Editing an antibody against a toxin-activating lysine-acyltransferase

The target was a toxin-activating lysine-acyltransferase from Ascidiaceihabitans sp., or possibly one domain of it. Its binding site combined loops with parts of neighbouring helices and strands. The binder was an antibody Fv. No binding measurements entered this work; every structure and outcome was predicted.

Target sequence: MGTNKTDVPTSEEFTSTLGKASWLLAQSALHKNMPVSWIEPNIMAPLMFKQLRVFTRGNQPLAFLTWGYVSFAVSERLKHPDYQIALTDWRSGPDVAVVECVSPFVDGEQFKINFLKEVEQAKAARI

Starting antibody: VH: EVQLVESGGGLVQPGGSLRLSCAASGFTISSYHIHWVRQAPGKGLEWVAVIRFRGRGTAYADSVKGRFTISADTSKNTAYLQMNSLRAEDTAVYYCARDHRGSPGALEYWGQGTLVTVSS VL: DIQMTQSPSSLSASVGDRVTITCRASQDLIVYPAWYQQKPGKAPKLLIYSASNLGSGVPSRFSGSGSGTDFTLTISSLQPEDFATYYCQQFYRDLLTFGQGTKVEIK

A model of the two together, with the target as the first chain:
């Protein structure tokens, strides 16, 4: 939504990443039965914000995660397993929160931990 | 101290139903994957089901799909296995287990198991 | 689905022997298998994760190796407390599969 030009993926980047994320959902016994309508609010929205990362080994997608920059109130709501993230939640505040982690081939928790360490290191690297 | 305690096992007739519980302490189940693994008498380990709380996912072995349902009550820090249409081949000790933080699918903590006997 | 085939199904060995158990996957694995020890009447215990990493409190005589489809658990000097059944286990597409097990008997 209120993103600048540098924060919006090209058409090619969007479709390529959406394809990889969708393929990973299909490979996941935990996600393969999700309705197609799940994709827009949970995959396409964060992808438009460039808040989705696919992890690969060579050409093989292994996992993806999505994250938001959230307010305290949104971070608390995200702790509830049934909460459905709203479009406005993705950029509601300054704090990083991992929203989805789909990892049918690798450790999803280690992947999340490594990502959050990168965020912390980037903060510490500012002068 | 991480603990998992299974309960609810017993004797049931073929076609019957039984609900197993896995009470967890020392950790919050909504932060992990919880698995059920069974072992028929004198046989090997067979994975049965997994529940992932964040993102609301479950998966099942083909041998139990459509008959068993894994669920949880996070307010009680307890996972469940509802077993319907039970068959003699479902006779086993049922373990619940929690995954290892650093390796997916590696099961670090196990309960002591609960015996389910399906017999006429 | 990926199948895991363990060999041998059982073995007998003396204290001090080197023991090797193999596990073969029907396809190349991305996440390398875990190994479990189970003593009679007890729940399984995680020995090895990701092919070669020792679980908590596991003696250094246990080691794991392998890649692709072929994986090995080795006990370098068998001890009396190592009498148990050993299982390999893989993770693929959010599903788990165990090998059929290898019973190790101490003479």

Heavy-chain residues carry the prefix H:, light-chain residues carry L:, and target residues have no prefix. Numbering is sequential along each chain and follows no antibody scheme.

In the starting model, the third light-chain loop, CDR-L3, lay against Q27 to L30 and against P104 and F105. CDR-H2 reached from A29 across to P81 and D82, while CDR-H3 met D107 and E109. Each variant was made from, and compared with, the best design so far, called the parent sequence.

In the H:R56W variant, the predicted bond with the target was far weaker than in the parent sequence. This CDR-H2 arginine had rested against P81 and D82 and formed a salt bridge with D82. Tryptophan offers a broad ring but no positive charge, so losing that pairing was a plausible cause. The variant could not be placed reliably on the target, which left its contacts unknown.

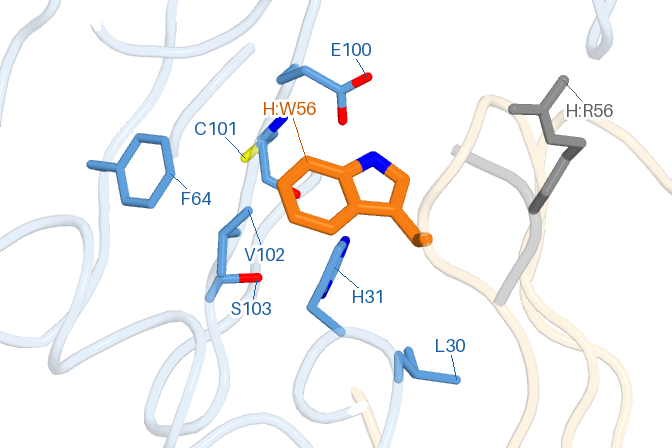
H:R56W laid onto the parent's pose near L30, H31, F64 and E100 to S103, with the old side chain gray, the new one orange and target residues blue. Throughout, dashed lines are the polar contacts of just the one model drawn; the text goes by what most predictions agree on, which may be fewer bonds.

For H:G105S with L:N53K, the computed outcome against the parent sequence was positive for binding. Neither position, in CDR-H3 and CDR-L2 respectively, held a steady target contact before or after. Elsewhere, H:P104 lost its contact with D107, and L:I30 its contact with F105. The contacts did not explain the gain, and neither edit could be credited alone. Both were carried forward.

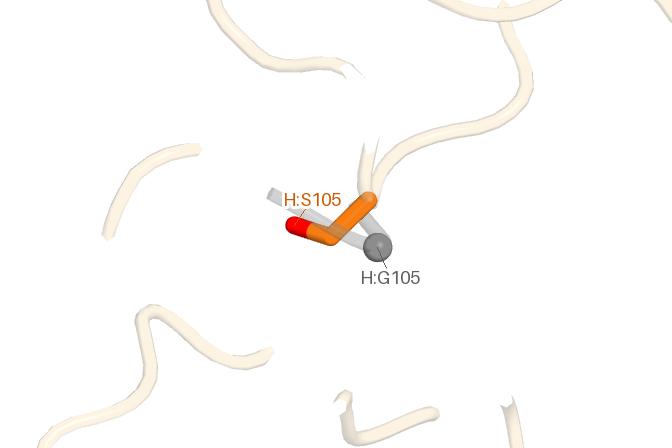
H:G105S, with no target residue close enough to be drawn.

By the model's reckoning, the variant with H:G102N and L:D94M was a far weaker binder than the parent sequence. H:G102 in CDR-H3 had made no lasting contact. L:D94 in CDR-L3, however, had nestled among S28, A29, L30 and P104, with a hydrogen bond to S28 and a backbone-to-backbone bond with P104. Methionine is longer and a poor hydrogen-bond partner, so it may have disrupted this arrangement, though no dependable structure emerged to show it.

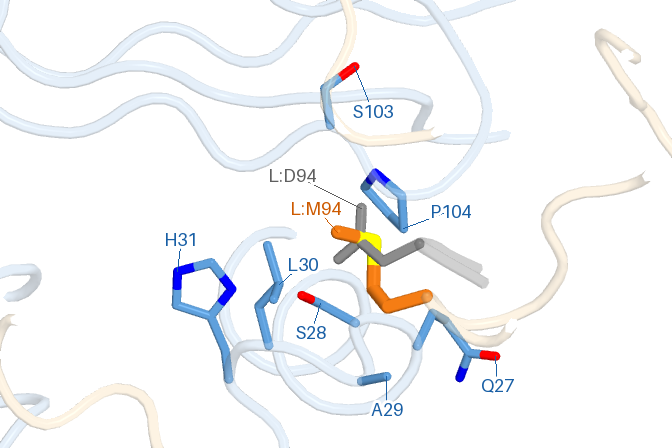
L:D94M beside target residues Q27 to H31, S103 and P104.

With L:I30M and L:D94L, the modelled bond with the target was far weaker than in the parent sequence. L:I30 in CDR-L1 had leaned against R57, L62 and V106, and methionine traded its branched shape for a flexible chain. Leucine is close to aspartate in size, but its side chain cannot hydrogen-bond to S28. Either edit could have been responsible, and the variant's position on the target was uncertain.

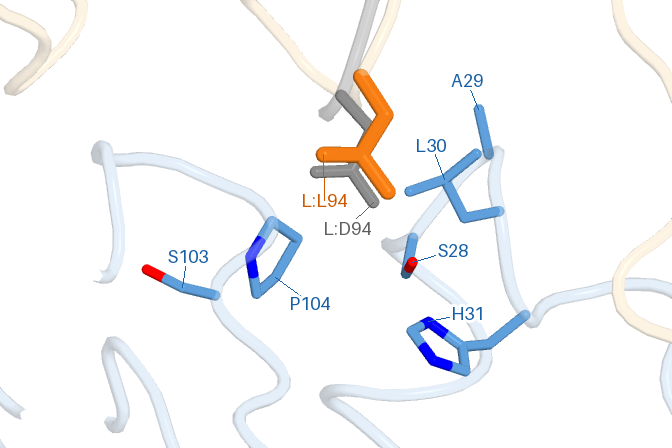
L:D94L beside target residues S28 to H31, S103 and P104.

Computed against the parent sequence, L:R93L with L:D94M was strongly negative for binding. L:R93 had hydrogen-bonded to the side chain and backbone of Q27, lain against Q27 and F105, and made backbone bonds with A29 and P104. No reliable complex was obtained for the variant. Placing hydrophobic side chains at both positions probably left this polar part of the site without suitable partners.

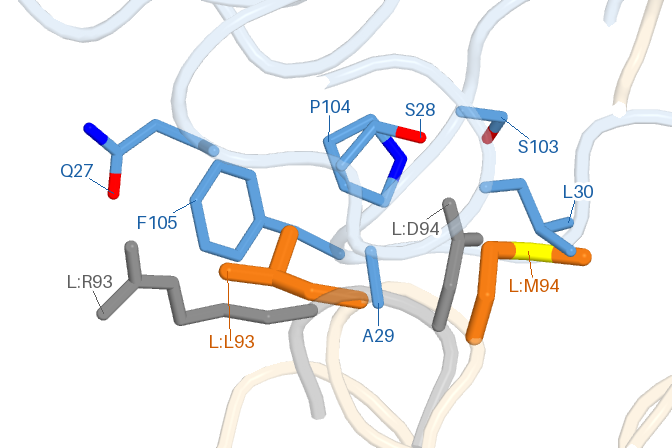
L:R93L and L:D94M laid onto the parent's pose, with Q27 to L30 and S103 to F105.

The model judged the variant with L:I30V and L:R93L a far weaker binder than the parent sequence. Valine shortened the side chain that had reached R57, L62 and V106, while leucine removed the polar group near Q27. Keeping L:D94 was thus not enough to secure a well-defined complex, although the cost could not be divided between the edits.

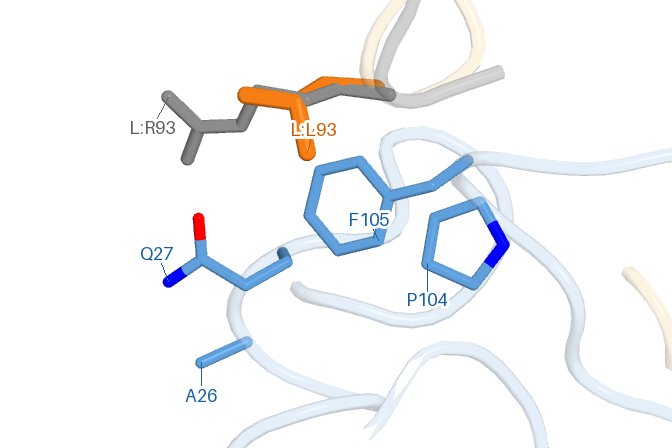
L:R93L laid onto the parent's pose, with A26, Q27, P104 and F105.

In the variant carrying H:G102F and L:L95F, predicted binding was far weaker than in the parent sequence. L:L95 had sat against A29, whereas H:G102 had no steady partner. The new contacts could not be established. A ring might have crowded A29, or CDR-H3 might have needed the backbone freedom of glycine, which would also fit the earlier variant containing H:G102N.

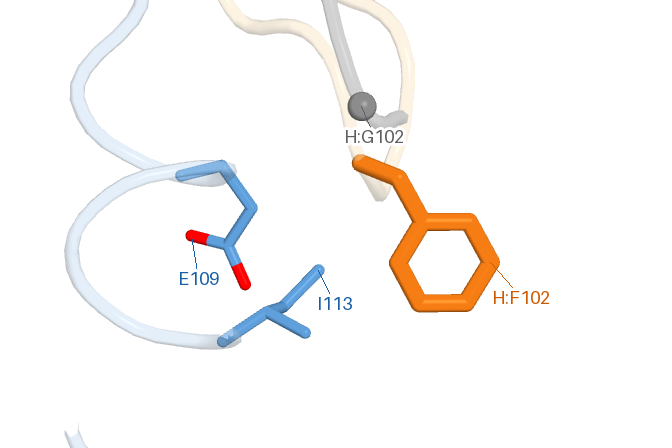
H:G102F with target residues E109 and I113.

For H:F53L, the computed comparison with the parent sequence came out positive for binding. This CDR-H2 residue only grazed P81, whether as phenylalanine or leucine. New contacts appeared elsewhere: H:S30 with P81, H:V50 with L30, and L:Y32 with V106. The smaller side chain may have helped indirectly by letting the antibody settle differently. The edit was carried forward.

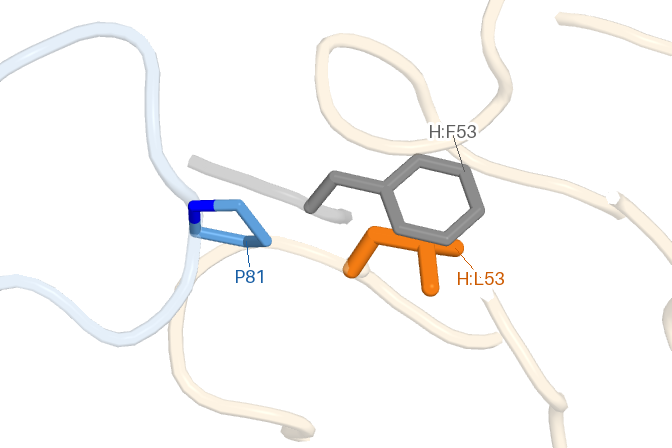
H:F53L with target residue P81.

By the model's estimate, L:S50D with L:L95V made a weaker binder than the parent sequence. L:S50 in CDR-L2 had hydrogen-bonded to D107, but aspartate held no steady contact, perhaps because the negative charges repelled each other. Valine only brushed A29, where the longer leucine had fitted closely, and L:Y32 lost its contact with V106. Both edits therefore offered plausible causes.

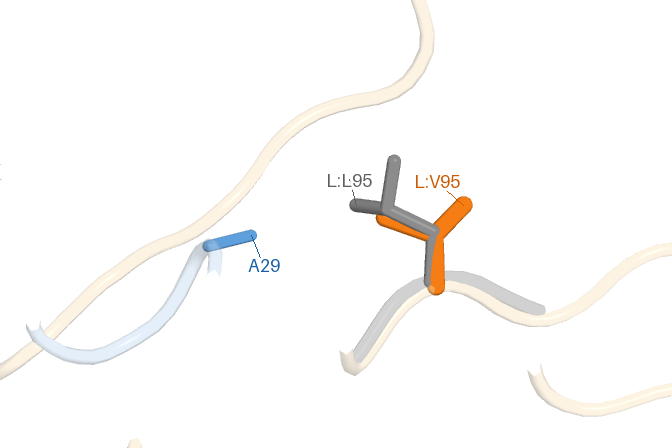
L:L95V with target residue A29.

In the H:R54K variant, the predicted bond with the target was about as strong as in the parent sequence. Lysine preserved this CDR-H2 position's salt bridge with E100 and added a hydrogen bond to the V99 backbone. Meanwhile, L:V31 gained a contact with V106 as L:Y32 lost one. Either positive side chain seemed to serve, and the parent sequence kept its arginine.

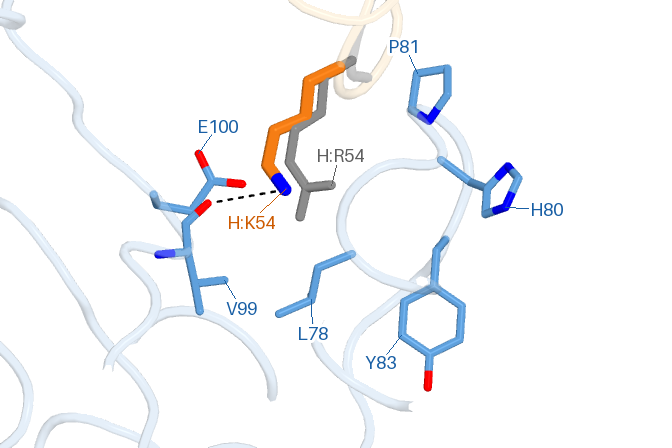
H:R54K among target residues L78, H80, P81, Y83, V99 and E100.

Set against the parent sequence, L:F91Y had a negative computed effect on binding. The CDR-L3 phenylalanine had pressed against P104 and F105. Tyrosine gave up that packing and hydrogen-bonded to the S103 backbone, while L:I30 regained contact with F105. The new bond apparently did not repay the lost nonpolar contact, as can happen when a hydroxyl must shed water to enter an interface.

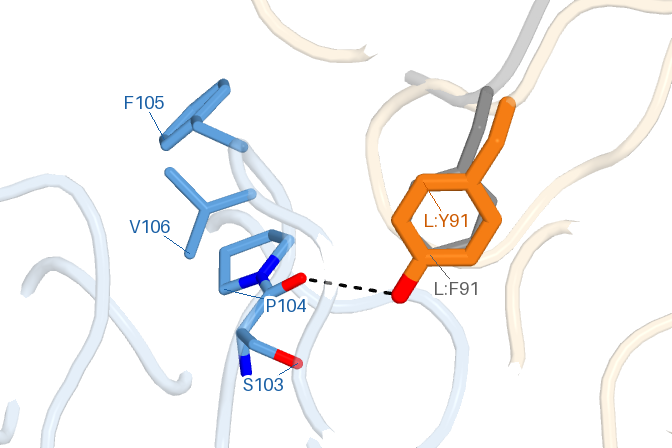
L:F91Y with target residues S103 to V106.

According to the model, the variant with H:G57L and L:Y32D was a stronger binder than the parent sequence. H:G57 in CDR-H2 had hardly reached L30, whereas leucine lay against L30, H31 and M34. In CDR-L1, L:Y32 had hydrogen-bonded to R57 and touched V106, and aspartate kept neither interaction. H:S30 also lost contact with P81, as did H:V50 and H:R52 with L30. Covering the largely hydrophobic patch with leucine was the likelier source of the gain, but no variant separated the edits. Both were carried forward.

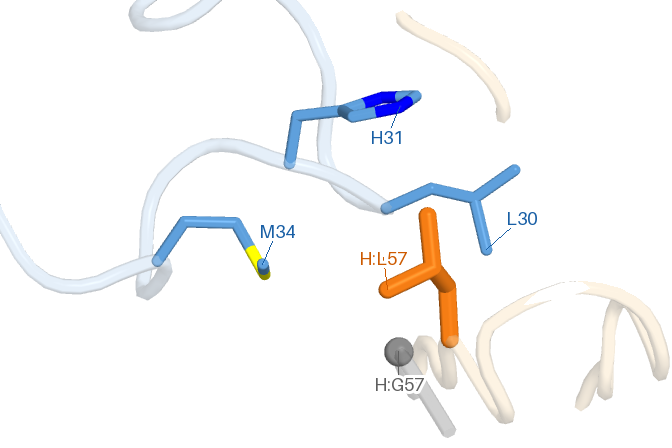
H:G57L with target residues L30, H31 and M34.

With L:R93G and L:D94G, the modelled bond with the target was weaker than in the parent sequence. L:G93 kept the backbone bonds to A29 and P104 but lost the contacts with Q27 and F105. L:G94 merely skimmed A29 and P104, without aspartate's hydrogen bonds, and L:F91 came away from F105. The side chains may have helped hold the loop in shape as well as touching the target.

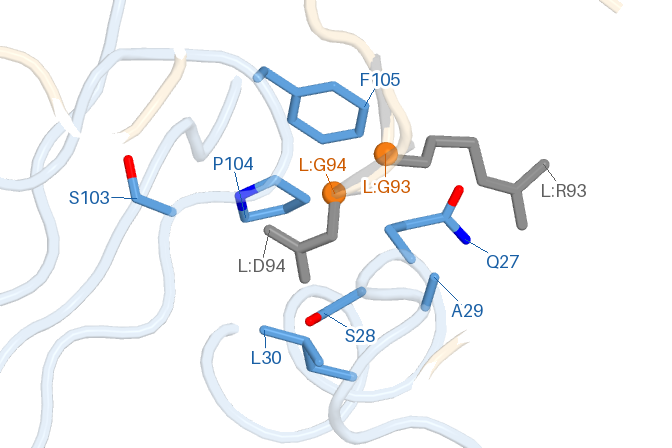
L:R93G and L:D94G with target residues Q27 to L30 and S103 to F105.

For H:T58F with H:A59Q, the computed outcome against the parent sequence was negative for binding. Phenylalanine, like threonine before it, made only glancing contact with A29 and L30 from CDR-H2. Glutamine kept alanine's contact with A29 and added a hydrogen bond to its backbone. These contacts did not account for the decline.

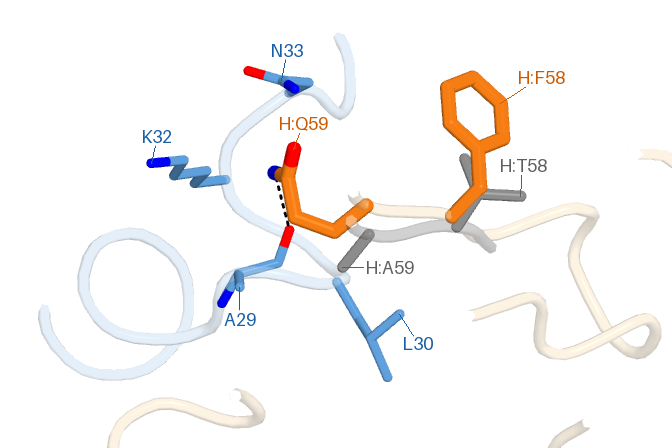
H:T58F and H:A59Q with target residues A29, L30, K32 and N33.

By the model's reckoning, H:A59M with L:D94Q gave a far weaker binder than the parent sequence. Both edits lengthened side chains facing the S28 to L30 loop, where H:A59 had touched A29 and L:D94 had bonded to S28. The variant had no trustworthy placement. Crowding was one possible cause, and since glutamine can form hydrogen bonds, polarity alone may not have replaced aspartate's length and charge.

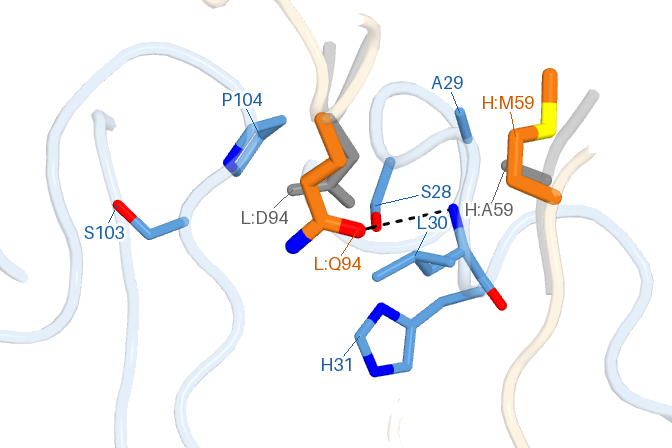
H:A59M and L:D94Q with target residues S28 to H31, S103 and P104.

In the variant combining L:V31N and L:F91Y, predicted binding was about as strong as in the parent sequence. L:V31 in CDR-L1 had rested on F105, while asparagine only brushed F105 and V106. Tyrosine again bonded to the S103 backbone, but this time it stayed against P104 and F105 and also reached V106. L:D94 gained a bond to the L30 backbone. The retained ring packing might explain why tyrosine was tolerated here, although both the parent and the accompanying edit differed from before. Neither edit was kept.

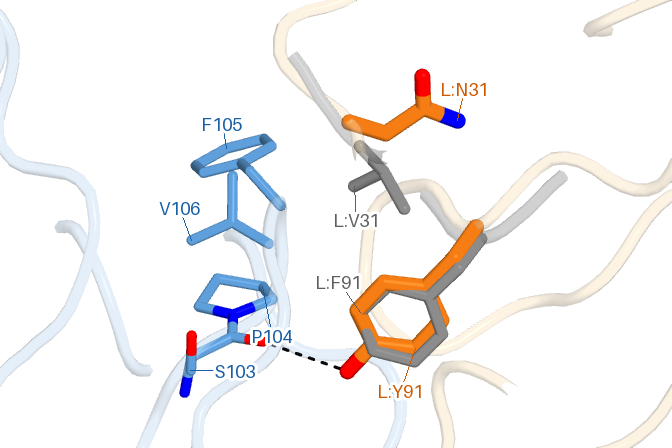
L:V31N and L:F91Y with target residues S103 to V106.

Computed against the parent sequence, L:R93S was roughly flat for binding. Serine kept the bonds to the backbones of Q27, A29 and P104, while losing the bond to the Q27 side chain and the packing against Q27 and F105. Elsewhere, H:S30 met P81, and L:D32 and L:S50 hydrogen-bonded to D107, the former through the target's backbone. Arginine's length and charge thus appeared dispensable, which pointed toward L:D94G, or added flexibility, as the cost in the double-glycine variant. The parent sequence stayed unchanged.

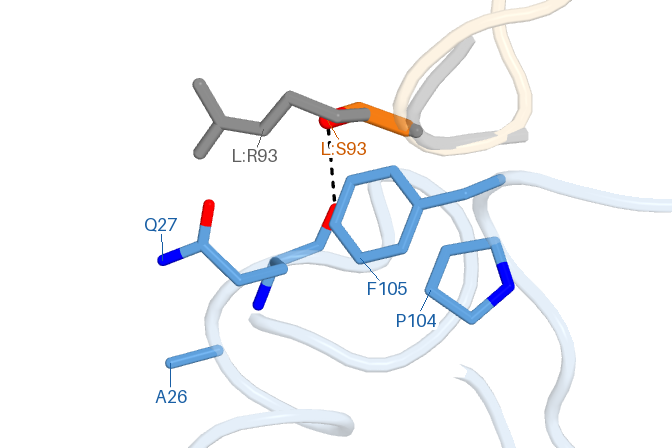
L:R93S with target residues A26, Q27, P104 and F105.

The best design overall carried H:F53L, H:G57L, H:G105S, L:Y32D and L:N53K. It was predicted to bind far better than the starting antibody, and its interface was modelled with confidence. In that structure H:S105, which had no steady partner when introduced, hydrogen-bonded to D107. The framework residue H:K65 lay near the like-charged K32, a pairing that no variant tested.

Final antibody: VH: EVQLVESGGGLVQPGGSLRLSCAASGFTISSYHIHWVRQAPGKGLEWVAVIRLRGRLTAYADSVKGRFTISADTSKNTAYLQMNSLRAEDTAVYYCARDHRGSPSALEYWGQGTLVTVSS VL: DIQMTQSPSSLSASVGDRVTITCRASQDLIVDPAWYQQKPGKAPKLLIYSASKLGSGVPSRFSGSGSGTDFTLTISSLQPEDFATYYCQQFYRDLLTFGQGTKVEIK

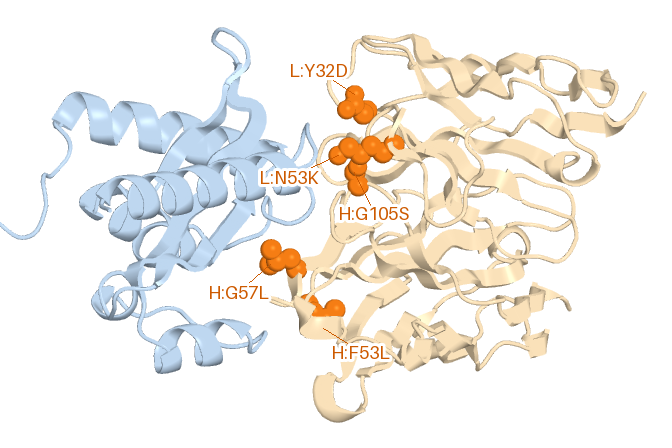
The whole final complex, with the target pale blue, the antibody pale orange and side chains that differ from the start shown as orange spheres.

Taken together, the predictions favored a CDR-L3 fitted closely between Q27 to L30 and the P104 and F105 pair. That meant an aromatic ring at L:91 lying against P104 and F105, arginine or serine at L:93 with its backbone bonds intact, a short aspartate at L:94 bonded to S28, and leucine at L:95 reaching A29. Nearby, isoleucine at L:30 covered R57, L62 and V106. Every variant that replaced L:D94 lost predicted affinity, although each also carried another edit.

On the heavy chain, the predictions favored arginine at H:56 facing D82, arginine or lysine at H:54 facing E100, and leucine over phenylalanine at H:53. The best design also paired H:R52 with E100, placed leucine at H:57 over L30, H31 and M34, and offered D107 small hydroxyl side chains at H:103 and H:105.

The predictions argued against trading the charge at H:56 for a bulky ring, or giving up ring packing at L:91 for a hydrogen bond. With less certainty, because the edits came in pairs, they also argued against hydrophobic or longer side chains at L:94, leucine at L:93, glycine at both, an acid at L:50 facing D107, replacement of H:G102, and extra bulk around A29.